Nanobody design against the RelE endonuclease

The target is RelE, the mRNA-degrading endonuclease of a RelBE toxin-antitoxin system from Actinomycetes.

Target sequence: MSQAYEVRLASPARRDLRSVPPRIVPAIVEFLYGELARNPKRVGKALERELEGYWSARRGPYRIIYRIDDDQLIVLVVNVDHRADVYRPR

Starting nanobody, numbered sequentially along the chain: EVQLVESGGGLVQPGGSLRLSCVGSGRTSGIVYTGWYRQAPGQEPEFLARIKLLGSTYYADSVKGRFTISRDLAKSTVYLQMDYLKPEDTAVYYCNAFDGRPEEEAWGQGTQVTVSS

The two are predicted to dock like this:
């Protein structure tokens, strides 16, 4: 099982990345298209109950929220949030 | 697809409060975010607040401290509590939601809020 997933960014995830400090963005992108693409079920945890169908992985102080489509081998990233997102970054 | 219905708008006096609701139907679990916008006649829509999948919130400066977004995931409902309302808050209020499958935004039809003496 060495087949990597195709990672796609939903529009809210693209918006989230614009709010991340520019110096940090390359590290997040490298994680998304590297470790996350290669093994999305290992690097993250499945969410439960009302959030079932989503996964969460962490890269430093950022949390990555995504869905996995095993039939198409797609990882759809839907959020990139700072863990203490009380500052309303721009 | 998710479909959205707003309610709770109406006429209120300055300094009063209203609570808007945005009820989702269709595929309602796993909505990535829900947000509120408003639009006064002849103006572009103004972003007000957003709540994301894991509950983090974001507010426009114009309403920070007066408006509060919250949700009840079991009821597929997102709320906007509006306190200390002013005449300049008069507008049609819209909710929107993003469902990550399919990748598209849904919008409600809007609810009128009028703040006047």

All structures and binding changes here are computational predictions, and none has been checked by experiment.

Round 1 mutates the starting nanobody, the first template, with K52→Y and L53→V in CDR2 and F98→Y in CDR3. Computed binding goes down. The variant has no reliable pose, so its contacts are unknown. In the template, K52 forms salt bridges with target D16 and D81, which an uncharged tyrosine cannot replace, though the other mutations may also contribute.

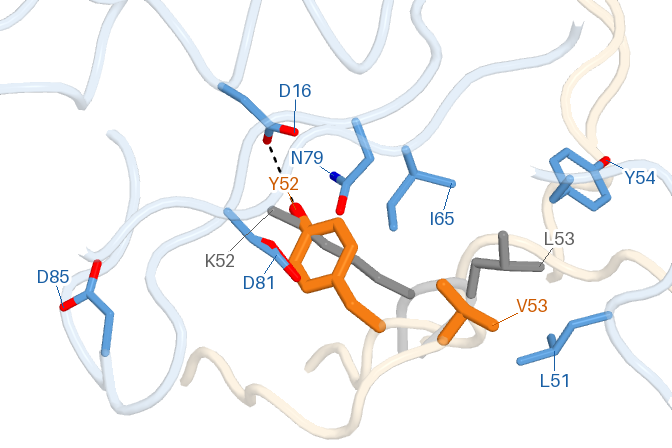
K52→Y and L53→V near target D16, L51, Y54 and D81, with old side chains in gray, new ones in orange and target residues in blue. Only one of the repeated predictions is pictured each time, with dashes for its possible hydrogen bonds; a bond that most other predictions lack is treated as absent in the text.

Round 2 combines S56→G and Y59→H in CDR2 with E105→Q in CDR3, and is expected to reduce affinity. Again the model cannot place the nanobody with confidence. Binder S56 and Y59 only graze the target, whereas E105 pairs with target R15, so losing that charge is one possible cause.

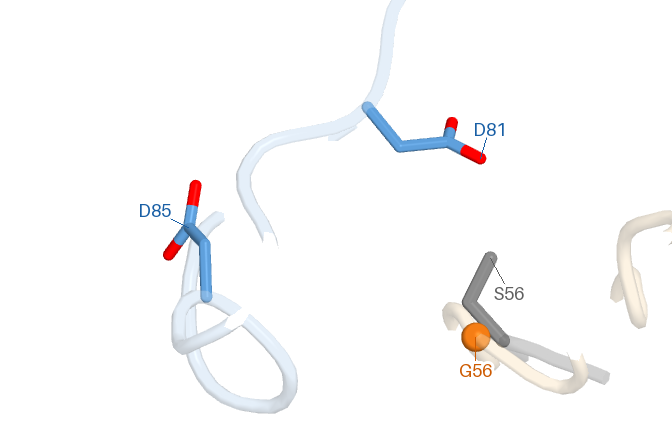
S56→G with target D81 and D85.

With L53→V alone in round 3, computed binding goes up, and this design becomes the template. The leucine lies against target L51 and Y54. The valine meets target Y54 and I65, and its backbone hydrogen bonds to target N79. The shorter side chain probably lets the nanobody settle differently: binder Y33 and K52 also reach N79, although binder G30 loses a backbone hydrogen bond to target Y54.

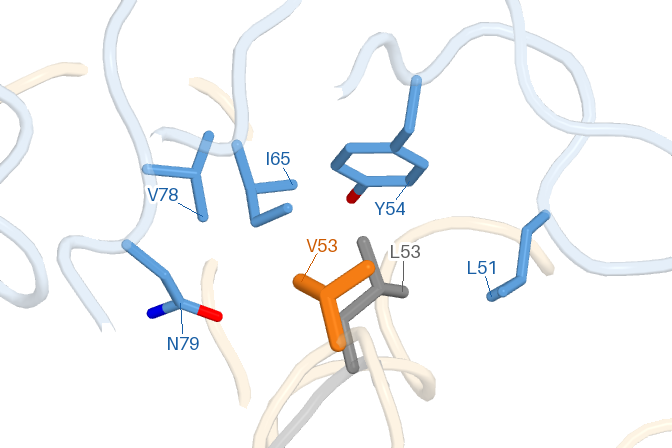
L53→V among target L51, Y54, I65 and N79.

Round 4 tries K52→R, V53→I and, in CDR3, P102→V. The result is expected to be a much weaker binder and has no dependable pose. Both CDR2 mutations add bulk where the template already fits around target N79, and the third removes a proline that touches target L76. Their effects cannot be separated.

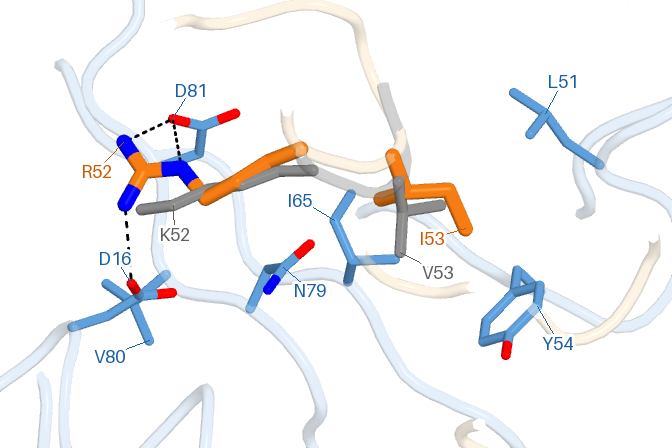
V53→I and K52→R near target D16, Y54, I65, N79 and D81.

In round 5, S29→T and Y33→W in CDR1 come with P102→N, and computed binding drops sharply. No trustworthy pose emerges. Binder Y33 sits against target P12 and N79 and hydrogen bonds to R15, a space where tryptophan may be too large. As in round 4, the proline that stiffens CDR3 is also gone.

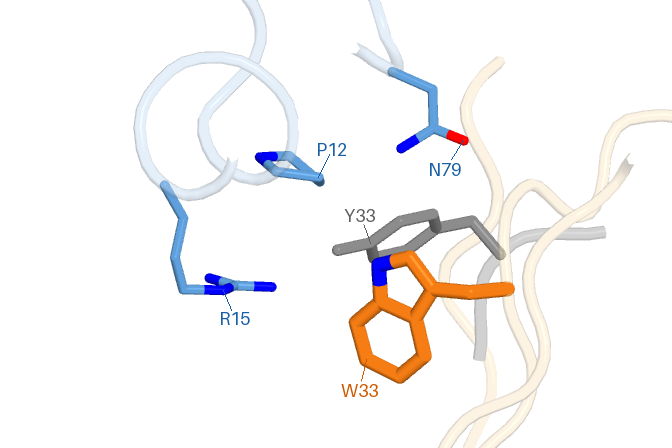
Y33→W with target P12, R15 and N79.

Round 6, G100→E in CDR3, is expected to reduce affinity. The glycine only brushes target L76, while the glutamate gains a salt bridge with target R67. However, the pose shifts, taking binder V32 off target L51 and Y54 and binder Y33 off N79. The new charge pair apparently does not make up for that rearrangement.

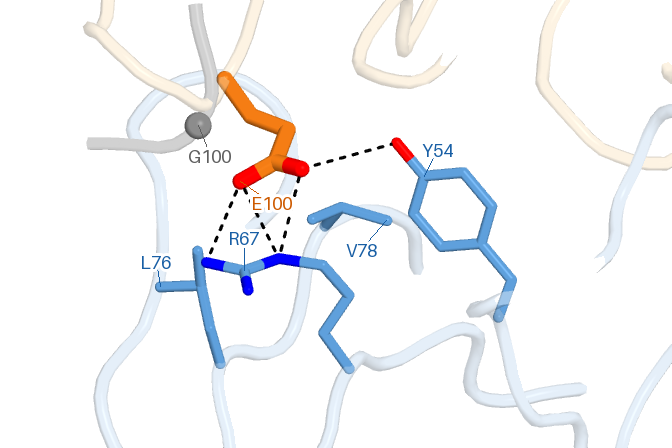
G100→E with target Y54, R67, L76 and V78.

Round 7 brings I31→V and Y33→D in CDR1 together with F98→Y. This design is expected to be a much stronger binder and is the new template. Binder position 31 has no lasting target contact before or after, and Y98 covers target A10, P12 and V78 just as the phenylalanine does. Binder D33 gives up the tyrosine's contacts with target P12 and R15 but hydrogen bonds to N79. Nearby, binder R50 gains a salt bridge with target D16, and V53 adds contact with target L51 and N79. A small acid may suit this spot near target R15, but the gain belongs to the mutations as a set.

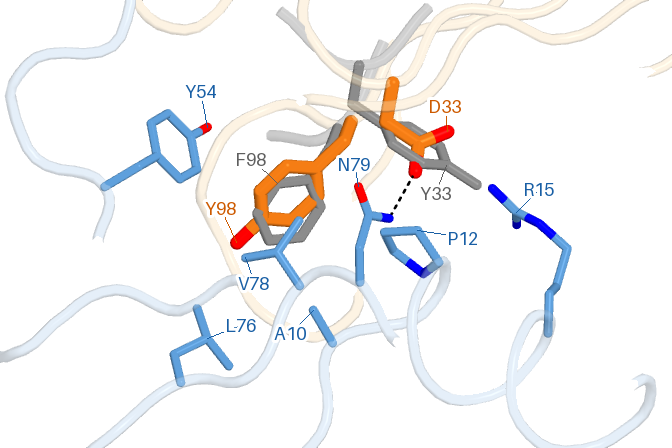
F98→Y and Y33→D near target A10, P12, R15, V78 and N79.

After E103→Y in CDR3 in round 8, computed binding is about the same, and the template stays. A salt bridge with target R14 gives way to ring contact with the same arginine. Aromatic rings pair well with arginine, which may make this an even trade.

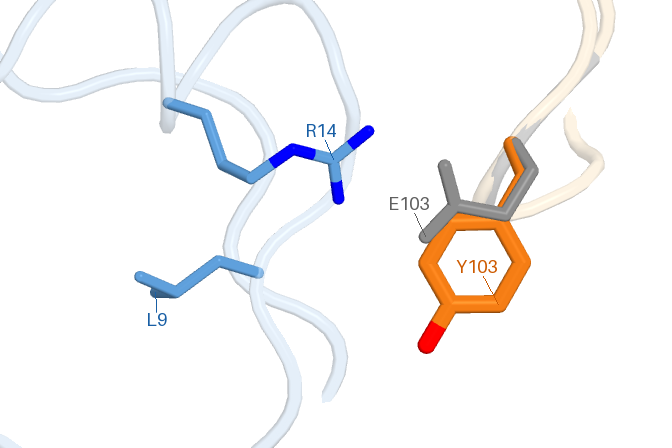
E103→Y with target L9 and R14.

Round 9 joins D33→T with R50→Y and S56→N in CDR2, and is expected to reduce affinity greatly. Binder T33 still hydrogen bonds to target N79, and N56 to target D81. Binder Y50 leans against target R15 but lacks the arginine's salt bridge with D16. The pose moves, and binder V32 loses target Y54 while V53 loses L51 and N79. Keeping the local hydrogen bonds does not seem enough to preserve the fit.

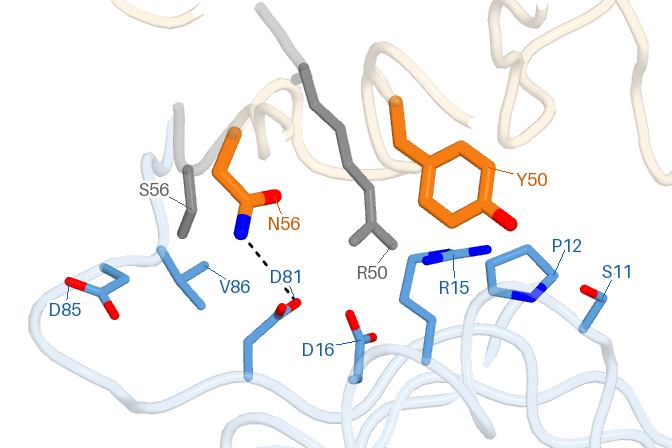
R50→Y and S56→N near target P12, R15, D16 and D81.

Round 10 isolates R50→Y, which leaves computed binding essentially unchanged and is not kept. The arginine's bonds to target D16 and the P12 backbone go, but so does its likely repulsion with target R15. The tyrosine rests against R15, which now pairs with binder D33 instead of E105. These changes seem to cancel, pointing to D33→T, S56→N or the combination as the problem in round 9.

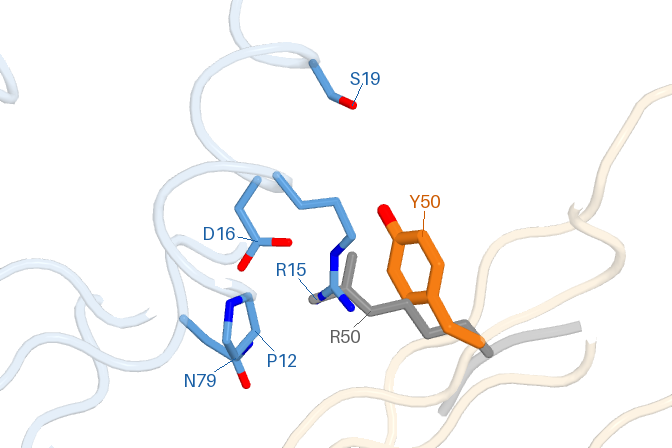
R50→Y with target P12, R15 and D16.

With Y98→L in round 11, the nanobody is expected to be a weaker binder. Tyrosine spans target A10, P12 and V78, but leucine reaches only V78. The pose shifts, and binder P102 loses its backbone hydrogen bond to target S11. A broad ring probably fills this nonpolar patch better.

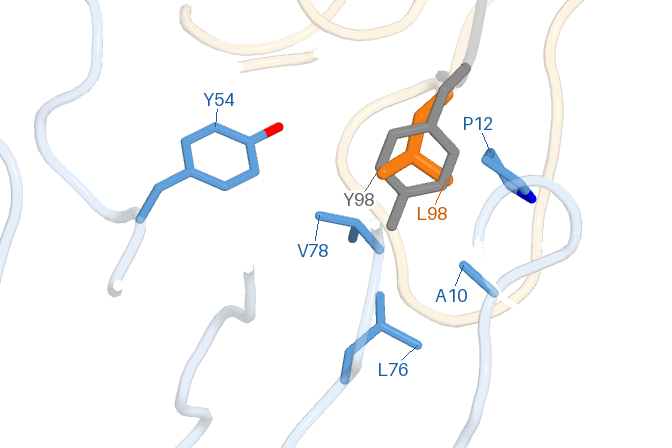
Y98→L with target A10, P12 and V78.

Round 12 makes V32→Y and D33→S in CDR1 along with P102→R, and computed binding falls steeply. Binder Y32 keeps the valine's contact with target Y54, adds L51 and hydrogen bonds to the target's E50 backbone. Yet S33 lacks the hydrogen bond to target N79, and R102 holds neither of the proline's partners, target S11 and L76. Binder R50 also loses its salt bridge with target D16. The losses appear to outweigh what the new ring adds.

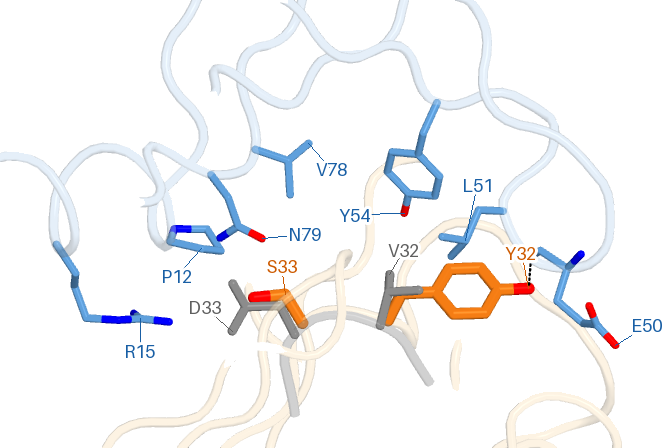
V32→Y and D33→S near target P12, E50, L51, Y54 and N79.

Round 13, L54→M in CDR2, is expected to leave affinity much as it is, so the template stands. The leucine touches target I65, and the longer methionine also reaches target L47 and R63. The contacts do not explain why this extra reach brings no gain.

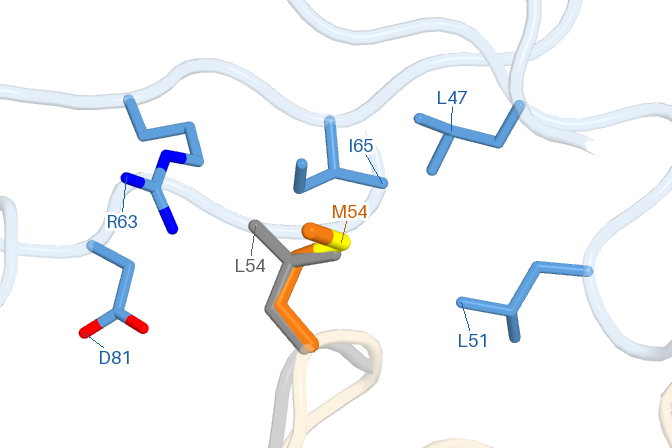
L54→M with target L47, R63 and I65.

For D33→N, V53→T and G100→D in round 14, computed binding goes down. Binder N33 loses the hydrogen bond to target N79, while T53 adds one but lets go of target L51. Binder D100 hydrogen bonds to target Y54 and pairs with R67. As in round 6, an acid at position 100 comes with a shifted pose, and here binder R50 parts from target D16. The new polar contacts do not appear to cover the cost.

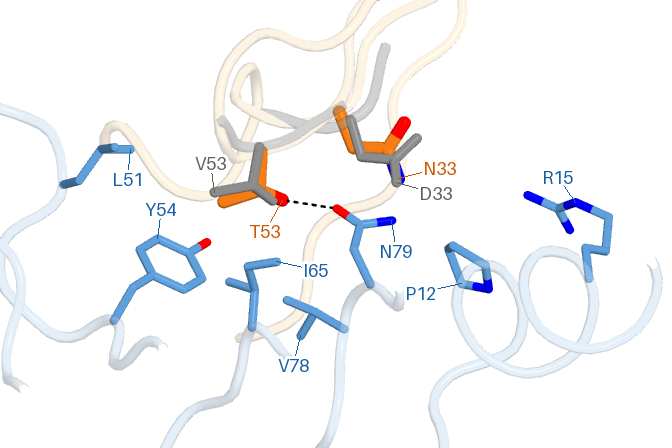
V53→T and D33→N near target P12, L51, Y54, I65 and N79.

Round 15 tests L54→Q. Computed binding holds roughly level, and the mutation is not adopted. Glutamine keeps the contact with target I65, extends to L47 and hydrogen bonds to the target's S56 and R63. Together with round 13, this suggests that the position accepts a flexible side chain, polar or not.

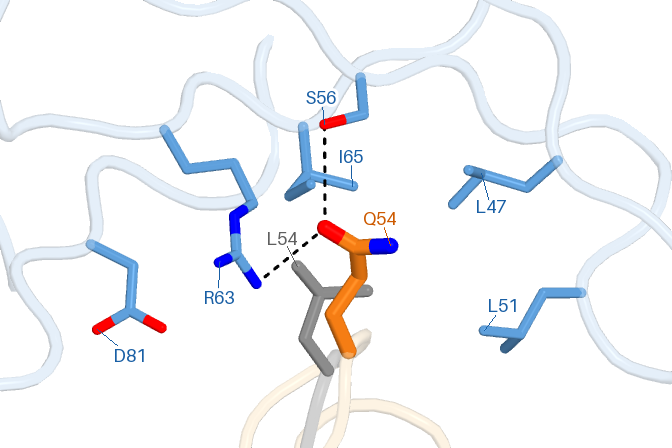
L54→Q with target L47, S56, R63 and I65.

D33→N on its own, in round 16, is expected to give a far weaker binder. Asparagine is nearly the same shape as aspartate but uncharged, and it merely skims target N79 instead of hydrogen bonding to it. The pose shifts, pulling binder V53 off target L51 and N79 and binder S56 off D81. This suggests that the carboxylate helps hold CDR2 in position. The milder loss in round 14 may mean that the other mutations there partly compensate.

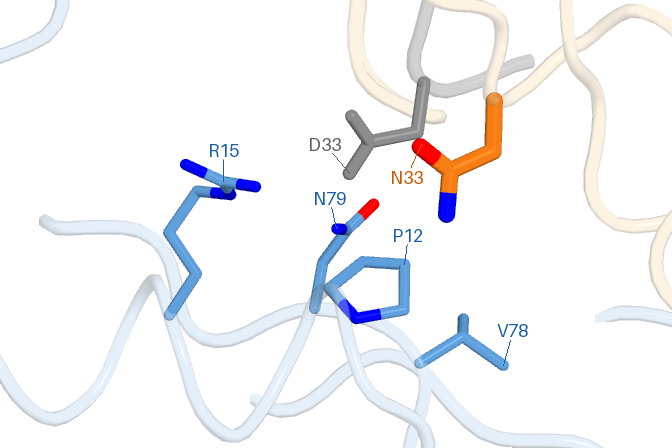
D33→N with target P12, R15, V78 and N79.

Round 17 changes CDR2 with V53→W, L54→K and Y58→E, and is expected to reduce affinity severely. The pose is too uncertain to read. Tryptophan may overfill the valine's space by target L51, Y54 and I65, and lysine brings a positive charge near target R63. Glutamate replaces a tyrosine that hydrogen bonds to target D85, an acid likely to repel it. Any of these could contribute.

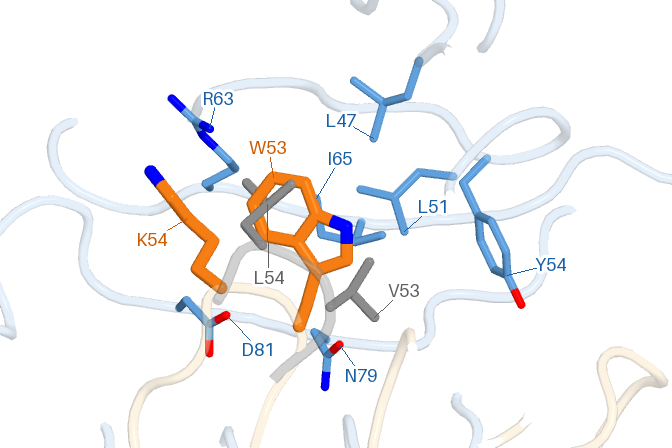
V53→W and L54→K near target L51, Y54, R63, I65 and N79.

Under R50→K, L54→V and Y98→L in round 18, computed binding goes far down. Binder K50 hardly reaches target D16, the arginine's salt bridge partner, and L98 leaves target A10 and V78. Binder V54 keeps target I65 and picks up L51, but the pose shifts and V53 loses L51 and N79. The drop exceeds that of Y98→L alone, so the other mutations probably add to it.

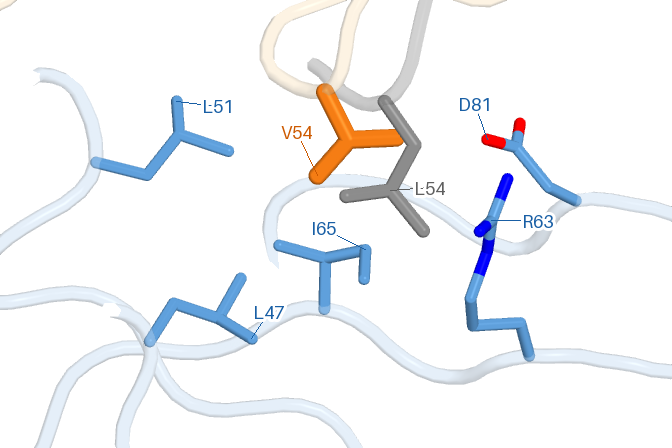
L54→V with target L47, L51, R63 and I65.

Round 19, Y98→T, is expected to produce a weaker binder. Threonine touches target P12 but not A10 or V78. In the shifted pose, binder P102 loses its hydrogen bond to target S11 and E103 its salt bridge with R14. As with leucine, a smaller side chain seems to leave CDR3 less well supported.

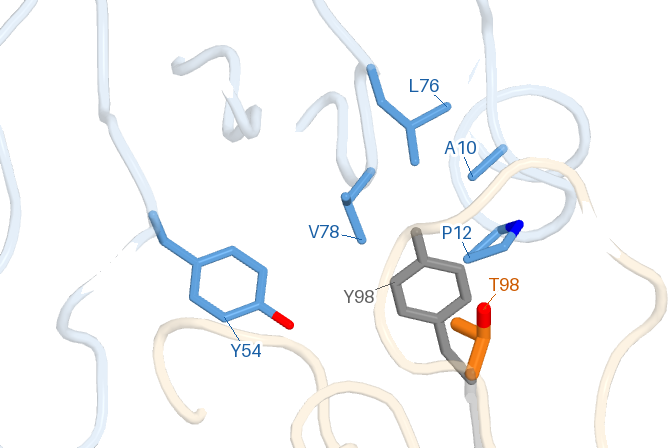
Y98→T with target A10, P12 and V78.

The best design overall comes from round 7 and carries I31→V, Y33→D, L53→V and F98→Y. It is expected to be a much stronger binder than the starting nanobody, and its modelled interface is moderately confident.

Final sequence: EVQLVESGGGLVQPGGSLRLSCVGSGRTSGVVDTGWYRQAPGQEPEFLARIKVLGSTYYADSVKGRFTISRDLAKSTVYLQMDYLKPEDTAVYYCNAYDGRPEEEAWGQGTQVTVSS

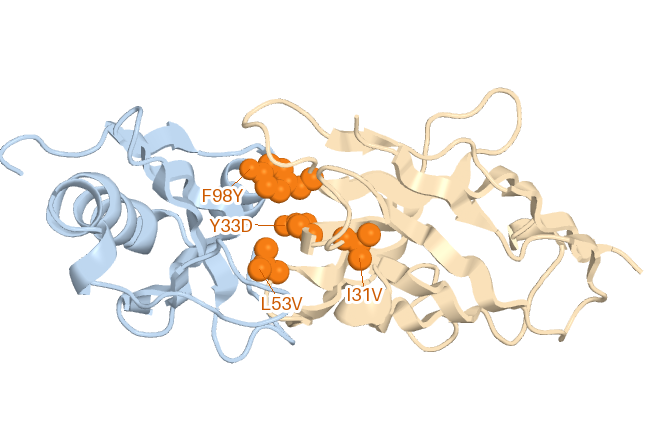
The final complex, with the target in pale blue, the nanobody in pale orange and the side chains that differ from the start as orange spheres.

Against this target, the predictions favor aspartate at binder position 33, hydrogen bonded to target N79, and a compact valine at 53, fitted among target L51, Y54, I65 and N79. They also favor an aromatic ring at 98, across target A10, P12 and V78. Binder K52, between target D16 and D81, and P102, beside target S11 and L76, look worth keeping, although both are only ever changed alongside other mutations. The same caution applies to binder S56, Y58 and E105, which engage target D81, D85 and R15, respectively.

There is more freedom at binder positions 50 and 103, which each accept tyrosine, and at 54, which accepts methionine or glutamine, all without a predicted gain. The predictions argue against removing the charge at 33, replacing the ring at 98 with a smaller side chain, adding an acid at 100 and, less certainly, adding bulk at 53. They favor preserving the fit around target N79 over adding contacts that shift it.